Student: An aspartate sits among leucines, alanines and other acidic residues on a helical face of our target, a P-II family nitrogen regulator.

The target sequence is: MTTQKIEAIIRVSALELVEEALKNAGVSGLTISRVRGYGAYRNYFRDDWTHRYARLEIFTSRAREIADLIVDSAHTGQAGDGIVAIEPVDEVIRIKTRDGFQSGED

The starting nanobody is: QVQLVESGGGLVQPGGSLRLSCAASGFTISIYMMIWVRQAPGKGPEWIAYILGSGGTIRDDSTKGRFTISRDNAKNTLYLQMTSLKPEDTALYYCARPNRKDLRSVYRGPGTQVTVSS

The predicted pose of the binder on its target:
């Protein structure tokens, strides 16, 4: 399997559930940042200014599985649930060892 | 109203097996992520298995493949098949569903006690 990057934009209210689900799925590396934004279609974000979003970044060889977990964990069925993208990555390099990730490592 | 009721717990010897059930009412389990959670005395809750609305399953690696989550949509019931039970599996087991009105919370049942000892 090849390492890919997951980028997800989810509501902050979903963050605890998503983090817990990812932890229990064995995802140990996760970057979270707080963000504001809106998509080309309003279904990604609500119109009102009271909602807040987080961006998650994950490098994993289990991209489809982890993406599905994020979707189900953050899903309410209402506009503004967010998005998940799976992106190819040419190379991921560990700074400590100055080498790349192997397939199957998270 | 959303209700979850667990059953199937009890006293079992090490190496034994149990099947836990979680009967759901007030909602359709097939369209929700469902979770088995356990809590041992003096420890925090531990999420041990998931079944996704899309049908996939994920389990915490800590059970080493000994526990399997499943559901019967016709009976609106979630299951946890537990095998090769160990004393450290002793805990209160409950099922949970996300609260889609506030994802910071879950609906859960009262739980069923599993005790593994000689």

Tutor: That is the target's Asp72, numbering each chain sequentially, with no antibody scheme. All structures and outcomes here are computed, so experiments might tell a different story.

Student: What does mutating the binder's proline 98 to isoleucine, in CDR3, do?

Tutor: It underperforms the start in silico. Neither design has a reliable placement on the target, so contacts cannot explain why.

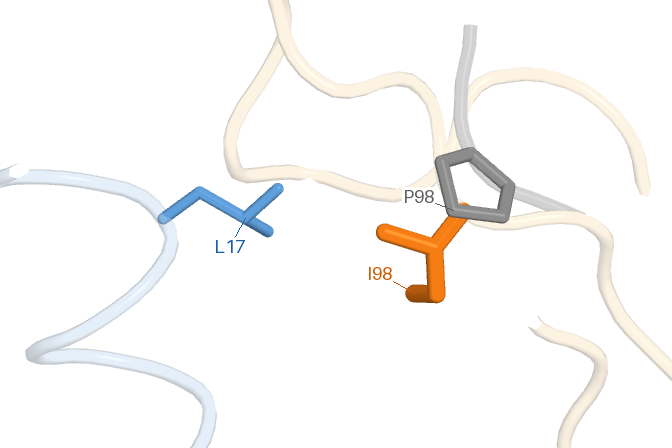
Proline 98 to isoleucine near target Leu17, with the old binder laid onto the new pose (old side chain gray, new orange, target blue). Throughout, dashed lines are the polar contacts of just the one model drawn; the text counts only contacts that most of the models share.

Student: And leucine 52 to histidine in CDR2, with arginine 100 to glutamine in CDR3?

Tutor: This variant comes out behind the start in the prediction. Its position is also uncertain, and neither mutation can be blamed individually.

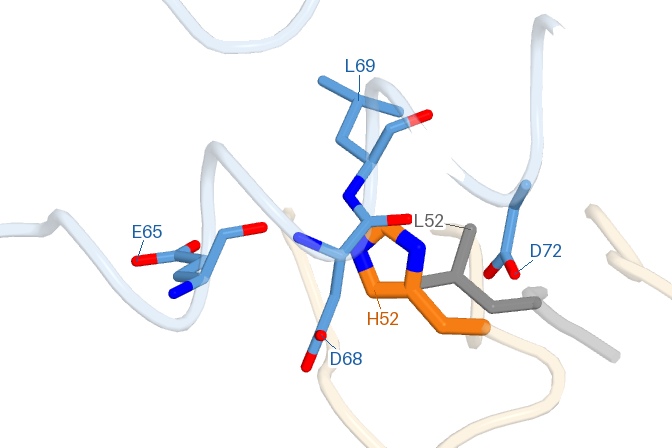
Leucine 52 to histidine near target Asp68, Leu69 and Asp72.

Student: What about methionine 33 to threonine in CDR1, with isoleucine 58 to valine in CDR2?

Tutor: The pair underperforms in silico, leaving the start as the current lead. Both side chains shrink, but there is no trustworthy interface to interpret.

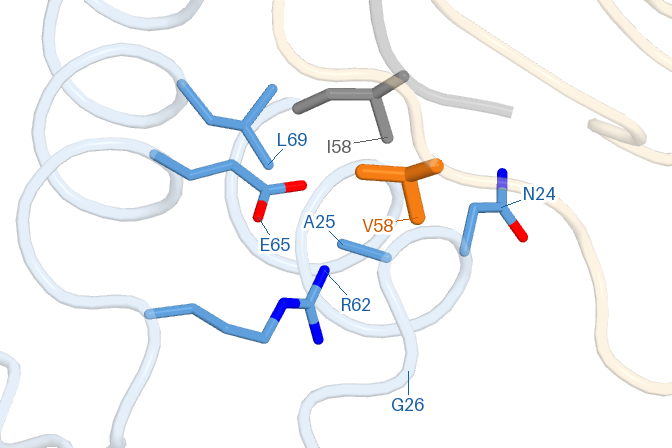
Isoleucine 58 to valine near target Asn24, Ala25, Glu65 and Leu69.

Student: How does glycine 53 to arginine, in CDR2, fare?

Tutor: It comes out far ahead in the prediction and becomes the current lead. The nanobody now has a defined pose, with Arg53 lying against target Asp72 and making both a salt bridge and a backbone hydrogen bond to it. Glycine has no side chain, so adding a positive charge probably anchors the loop on this acidic helix.

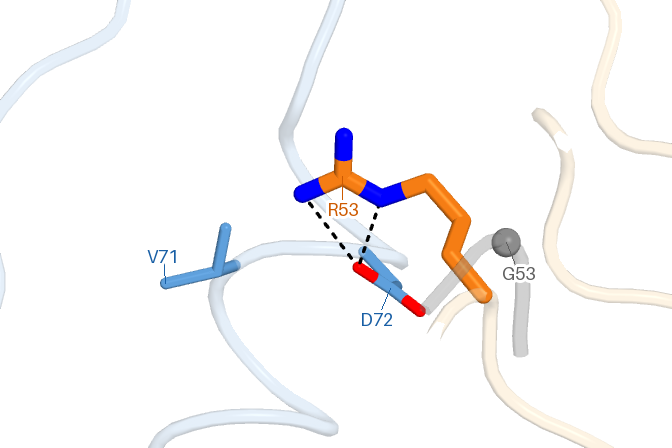
Glycine 53 to arginine beside target Val71 and Asp72.

Student: Keeping that, what about isoleucine 31 to aspartate in CDR1, with isoleucine 58 to methionine?

Tutor: This variant outperforms the current lead in silico, and both mutations carry forward. Position 31 makes no lasting target contact either way. Ile58 touches target Ala25, Glu65 and Leu69, whereas the unbranched Met58 rests on Asn24. The binder's aromatics adjust: framework Trp47 trades a backbone hydrogen bond to Asn24 for packing against Ala21 and Asn24, and Tyr50 shifts from Ala21 to Ala25.

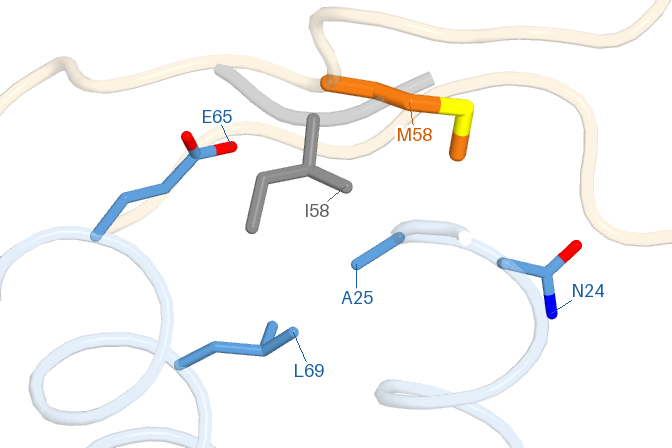
Isoleucine 58 to methionine near target Asn24, Ala25, Glu65 and Leu69.

Student: And tyrosine 50 to leucine in CDR2, with arginine 104 to histidine in CDR3?

Tutor: In the prediction, they come out far behind the current lead. Leu50 keeps target Leu69 but loses Ala25, and His104 gives up glancing contacts with Ser13 and Glu16. The salt bridge from binder Arg59 to target Glu65 also disappears. The tyrosine ring may organize this region, though its effect is not isolated.

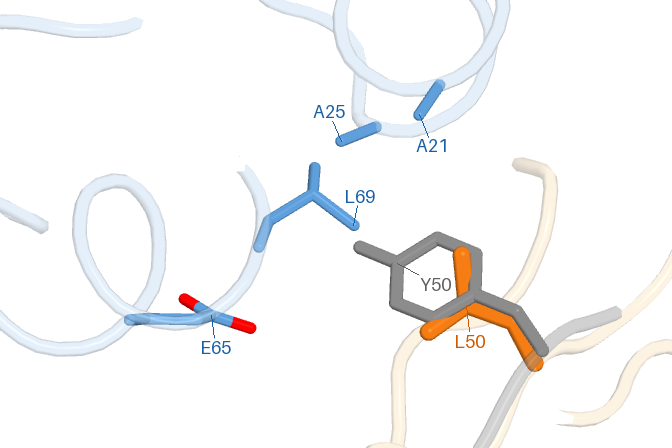
Tyrosine 50 to leucine near target Ala25, Glu65 and Leu69.

Student: What happens with methionine 33 to asparagine, plus leucine 103 to tyrosine in CDR3?

Tutor: The variant underperforms heavily in silico. In the current lead, Met33 meets target Ser73, and Leu103 nestles against Ala14, Ala74 and Thr76. With both replaced by more polar residues, the nanobody no longer has a dependable pose.

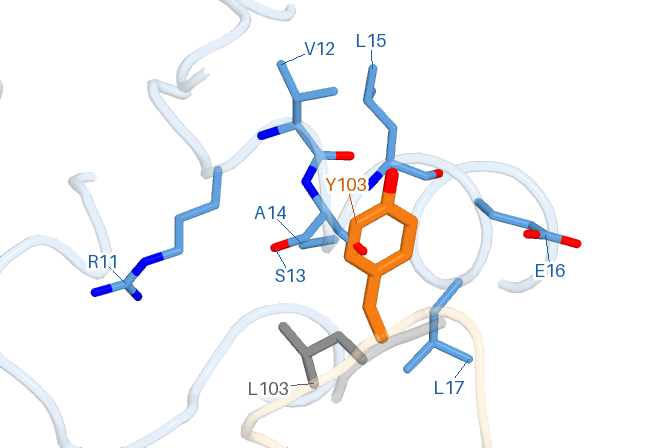
Leucine 103 to tyrosine, laid onto the earlier design's pose, near target Ser13, Ala14 and Leu17.

Student: How about arginine 53 to histidine with its neighbor, serine 54 to tyrosine?

Tutor: That comes out behind in the prediction. His53 still touches and hydrogen bonds to target Asp72, but the salt bridge is gone. Tyr54 adds packing and a hydrogen bond at Asp68, which serine only grazes, while binder Tyr50 loses Ala25. The new hydrogen bonds may be a poor exchange for the charge pair.

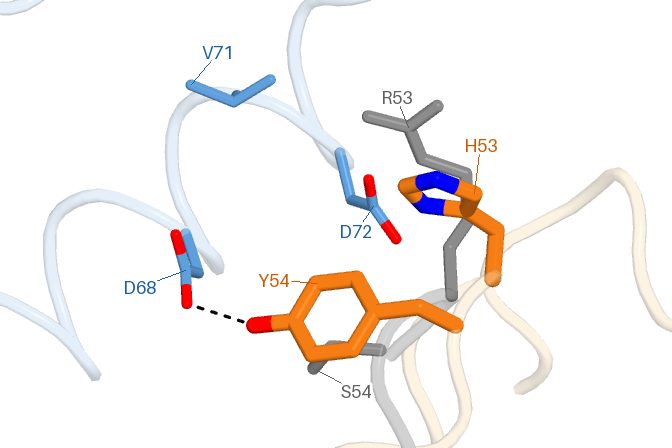
Arginine 53 to histidine and serine 54 to tyrosine beside target Asp68 and Asp72.

Student: What does arginine 100 to glutamine do alone?

Tutor: It comes out about level in the prediction and is not kept. Arg100 lies against target His75 and Thr76. Gln100 retains only Thr76, while binder Met33 picks up Asp72. A positive charge seems dispensable here.

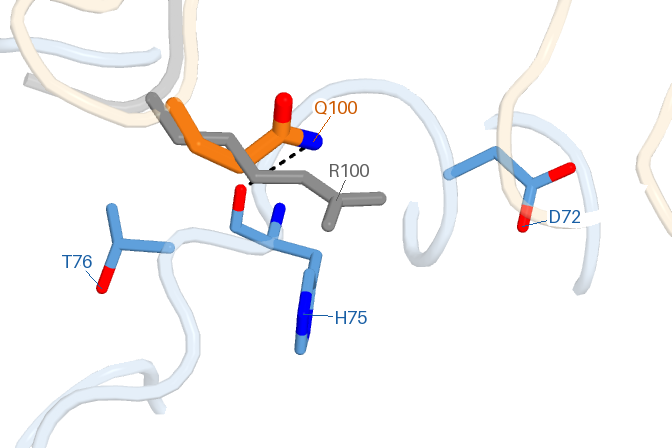
Arginine 100 to glutamine near target His75 and Thr76.

Student: And leucine 103 to tyrosine alone?

Tutor: It underperforms by a wide margin in silico. Tyr103 keeps leucine's partners, adds target Ser13 and hydrogen bonds to the Ala74 backbone, and further contacts appear elsewhere. Those gains do not explain the result; perhaps the large, polar-tipped ring fits this spot poorly.

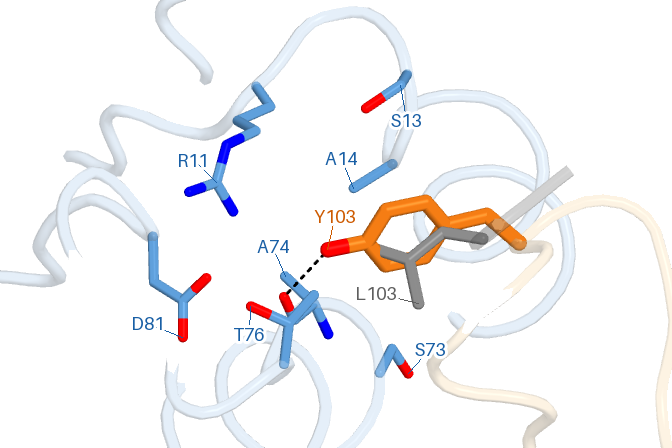
Leucine 103 to tyrosine among target Ser13, Ala14, Ala74 and Thr76.

Student: What if we revert methionine 58 to isoleucine?

Tutor: The reversion comes out behind in the prediction. Ile58 leaves target Asn24 and regains Ala25, Glu65 and Leu69, but binder Tyr50 loses Ala25 and Leu69, and Trp47 loses Ala21. Isoleucine may compete with Tyr50 for the same surface. Because Asp31 stays, this comparison shows that methionine itself helps.

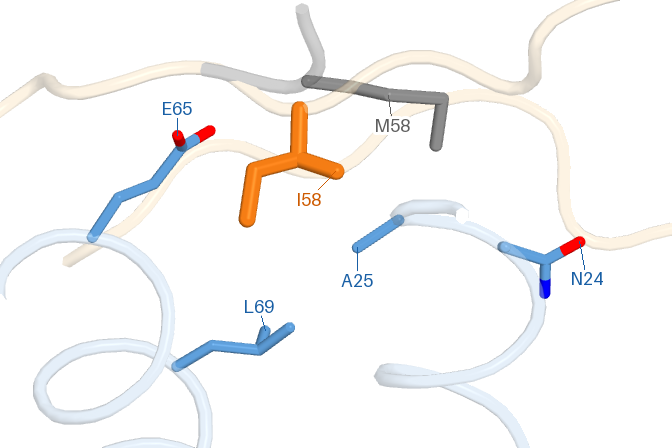
Methionine 58 to isoleucine near target Asn24, Ala25, Glu65 and Leu69.

Student: What about arginine 59 to asparagine in CDR2, with proline 98 to asparagine?

Tutor: In silico, the pair greatly underperforms the current lead. Arg59 forms a salt bridge with target Glu65, whereas the short, neutral Asn59 merely brushes Asn24. Position 98 touches Leu17 either way, but binder Trp47, Tyr50 and Leu103 each lose a partner. Both the missing charge and a looser CDR3 could contribute.

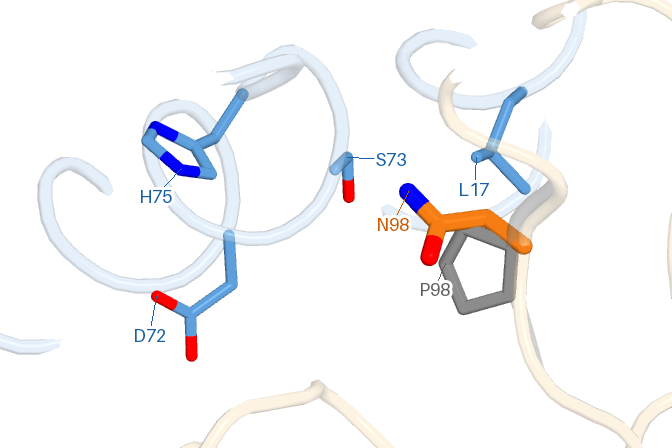
Proline 98 to asparagine near target Leu17 and Ser73.

Student: And arginine 100 to glutamate with leucine 103 to proline?

Tutor: They come out far behind in the prediction. Glu100 keeps target Thr76 but loses His75, and Pro103 swaps Ala14, Ala74 and Thr76 for Ser13. Lost packing is a plausible cause, as is a new negative charge near an acidic surface.

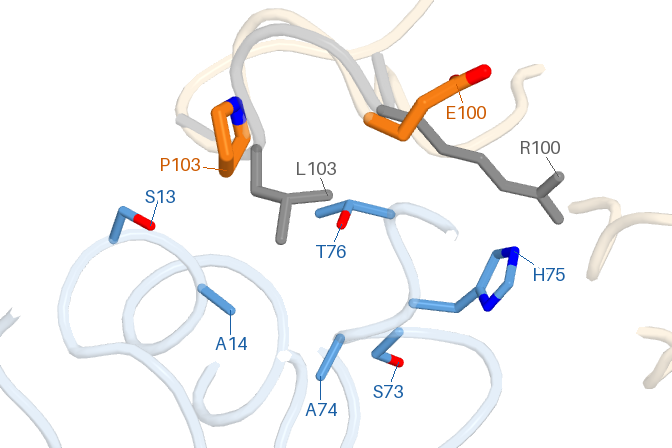
Arginine 100 to glutamate and leucine 103 to proline near target Ser13, Ala74, His75 and Thr76.

Student: How does leucine 103 to proline fare by itself?

Tutor: It also underperforms severely in silico, so the glutamate is not needed for a large drop. Pro103 touches target Ser13, Ala14 and Thr76 but misses Ala74. Since tyrosine also does poorly, leucine's particular size and shape probably matter, and proline may additionally distort the loop.

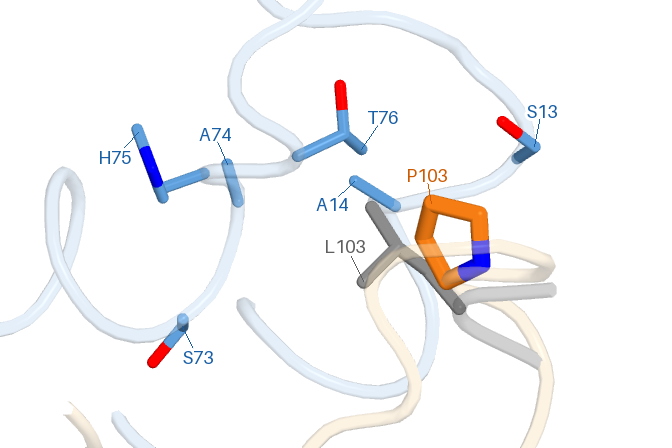
Leucine 103 to proline near target Ser13, Ala14, Ala74 and Thr76.

Student: What about leucine 52 to tryptophan?

Tutor: This mutation comes out far behind in the prediction. Leu52 fits against target Asp68, Leu69 and Asp72, but with tryptophan the nanobody cannot be placed reliably. The indole is probably too bulky to sit against that helix.

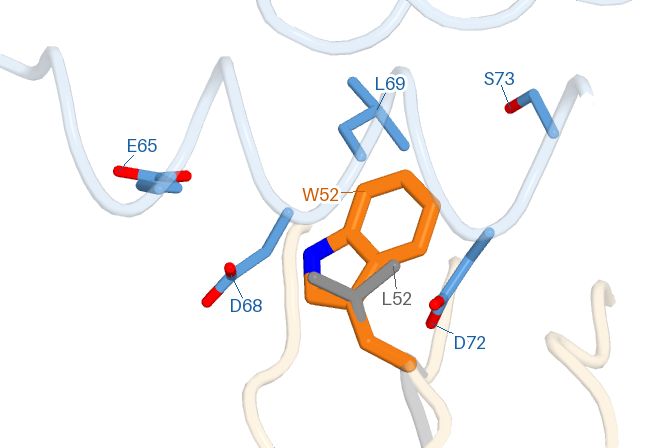
Leucine 52 to tryptophan, laid onto the earlier design's pose, near target Asp68, Leu69 and Asp72.

Student: And arginine 100 to glutamine with valine 106 to leucine, both in CDR3?

Tutor: Together they outperform the current lead in silico, and both are kept. Val106 has no stable target contact, while the longer Leu106 reaches target Leu17. Gln100 again holds Thr76 without His75, binder Met33 adds Asp72, and Tyr50 gains a hydrogen bond to Glu65. As glutamine alone comes out level, the hydrophobic contact between the leucines is the likelier source of the gain.

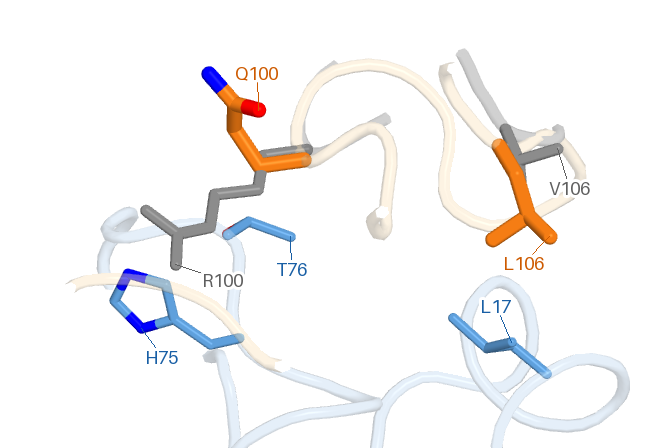
Arginine 100 to glutamine and valine 106 to leucine near target Leu17, His75 and Thr76.

Student: What about arginine 104 to leucine with leucine 106 to phenylalanine?

Tutor: The prediction puts this variant far behind the current lead. Position 104 moves from target Ser13 to Glu16, setting a nonpolar side chain against an acid. Phe106 still meets Leu17, but binder Leu103 loses Thr76 and Arg59 loses its packing against Glu65. The lost charge or the larger ring could be responsible.

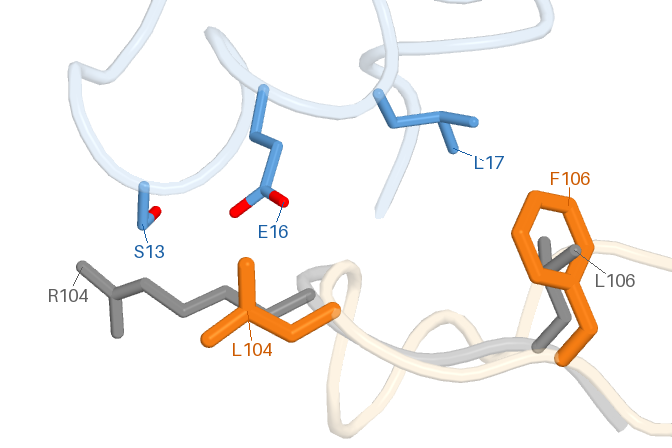
Arginine 104 to leucine and leucine 106 to phenylalanine near target Ser13, Glu16 and Leu17.

Student: Which design ranks highest overall?

Tutor: The one carrying Asp31, Arg53, Met58, Gln100 and Leu106. It comes out far ahead of the start in the prediction, with a confidently modelled interface.

Its sequence is: QVQLVESGGGLVQPGGSLRLSCAASGFTISDYMMIWVRQAPGKGPEWIAYILRSGGTMRDDSTKGRFTISRDNAKNTLYLQMTSLKPEDTALYYCARPNQKDLRSLYRGPGTQVTVSS

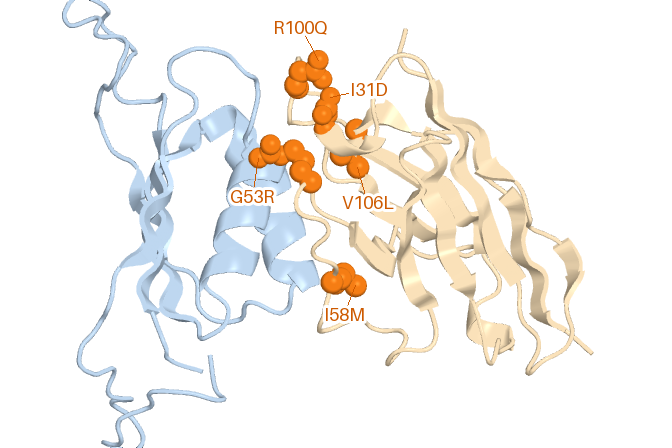
The whole final complex, with the target pale blue, the binder pale orange and side chains that differ from the start as orange spheres.

Student: So what does this target want from a binder?

Tutor: The predictions favor positive charges facing the acidic helix: binder Arg53 at target Asp72 most clearly, and probably Arg59 at Glu65. They also favor medium-sized aliphatic side chains, with binder Leu52 against that helix, Leu103 against Ala14, Ala74 and Thr76, and Leu106 on Leu17. A flexible Met58 seems to leave room for the binder's Trp47 and Tyr50 to cover target Ala21, Ala25 and Leu69. Position 100 accepts arginine or glutamine.

They disfavor tryptophan at 52, isoleucine at 58, and tyrosine or proline at 103. Replacing Met33, Tyr50 or Arg104 looks risky too, though that evidence comes only from paired mutations. Throughout, matching charge and shape appears to count for more than adding contacts.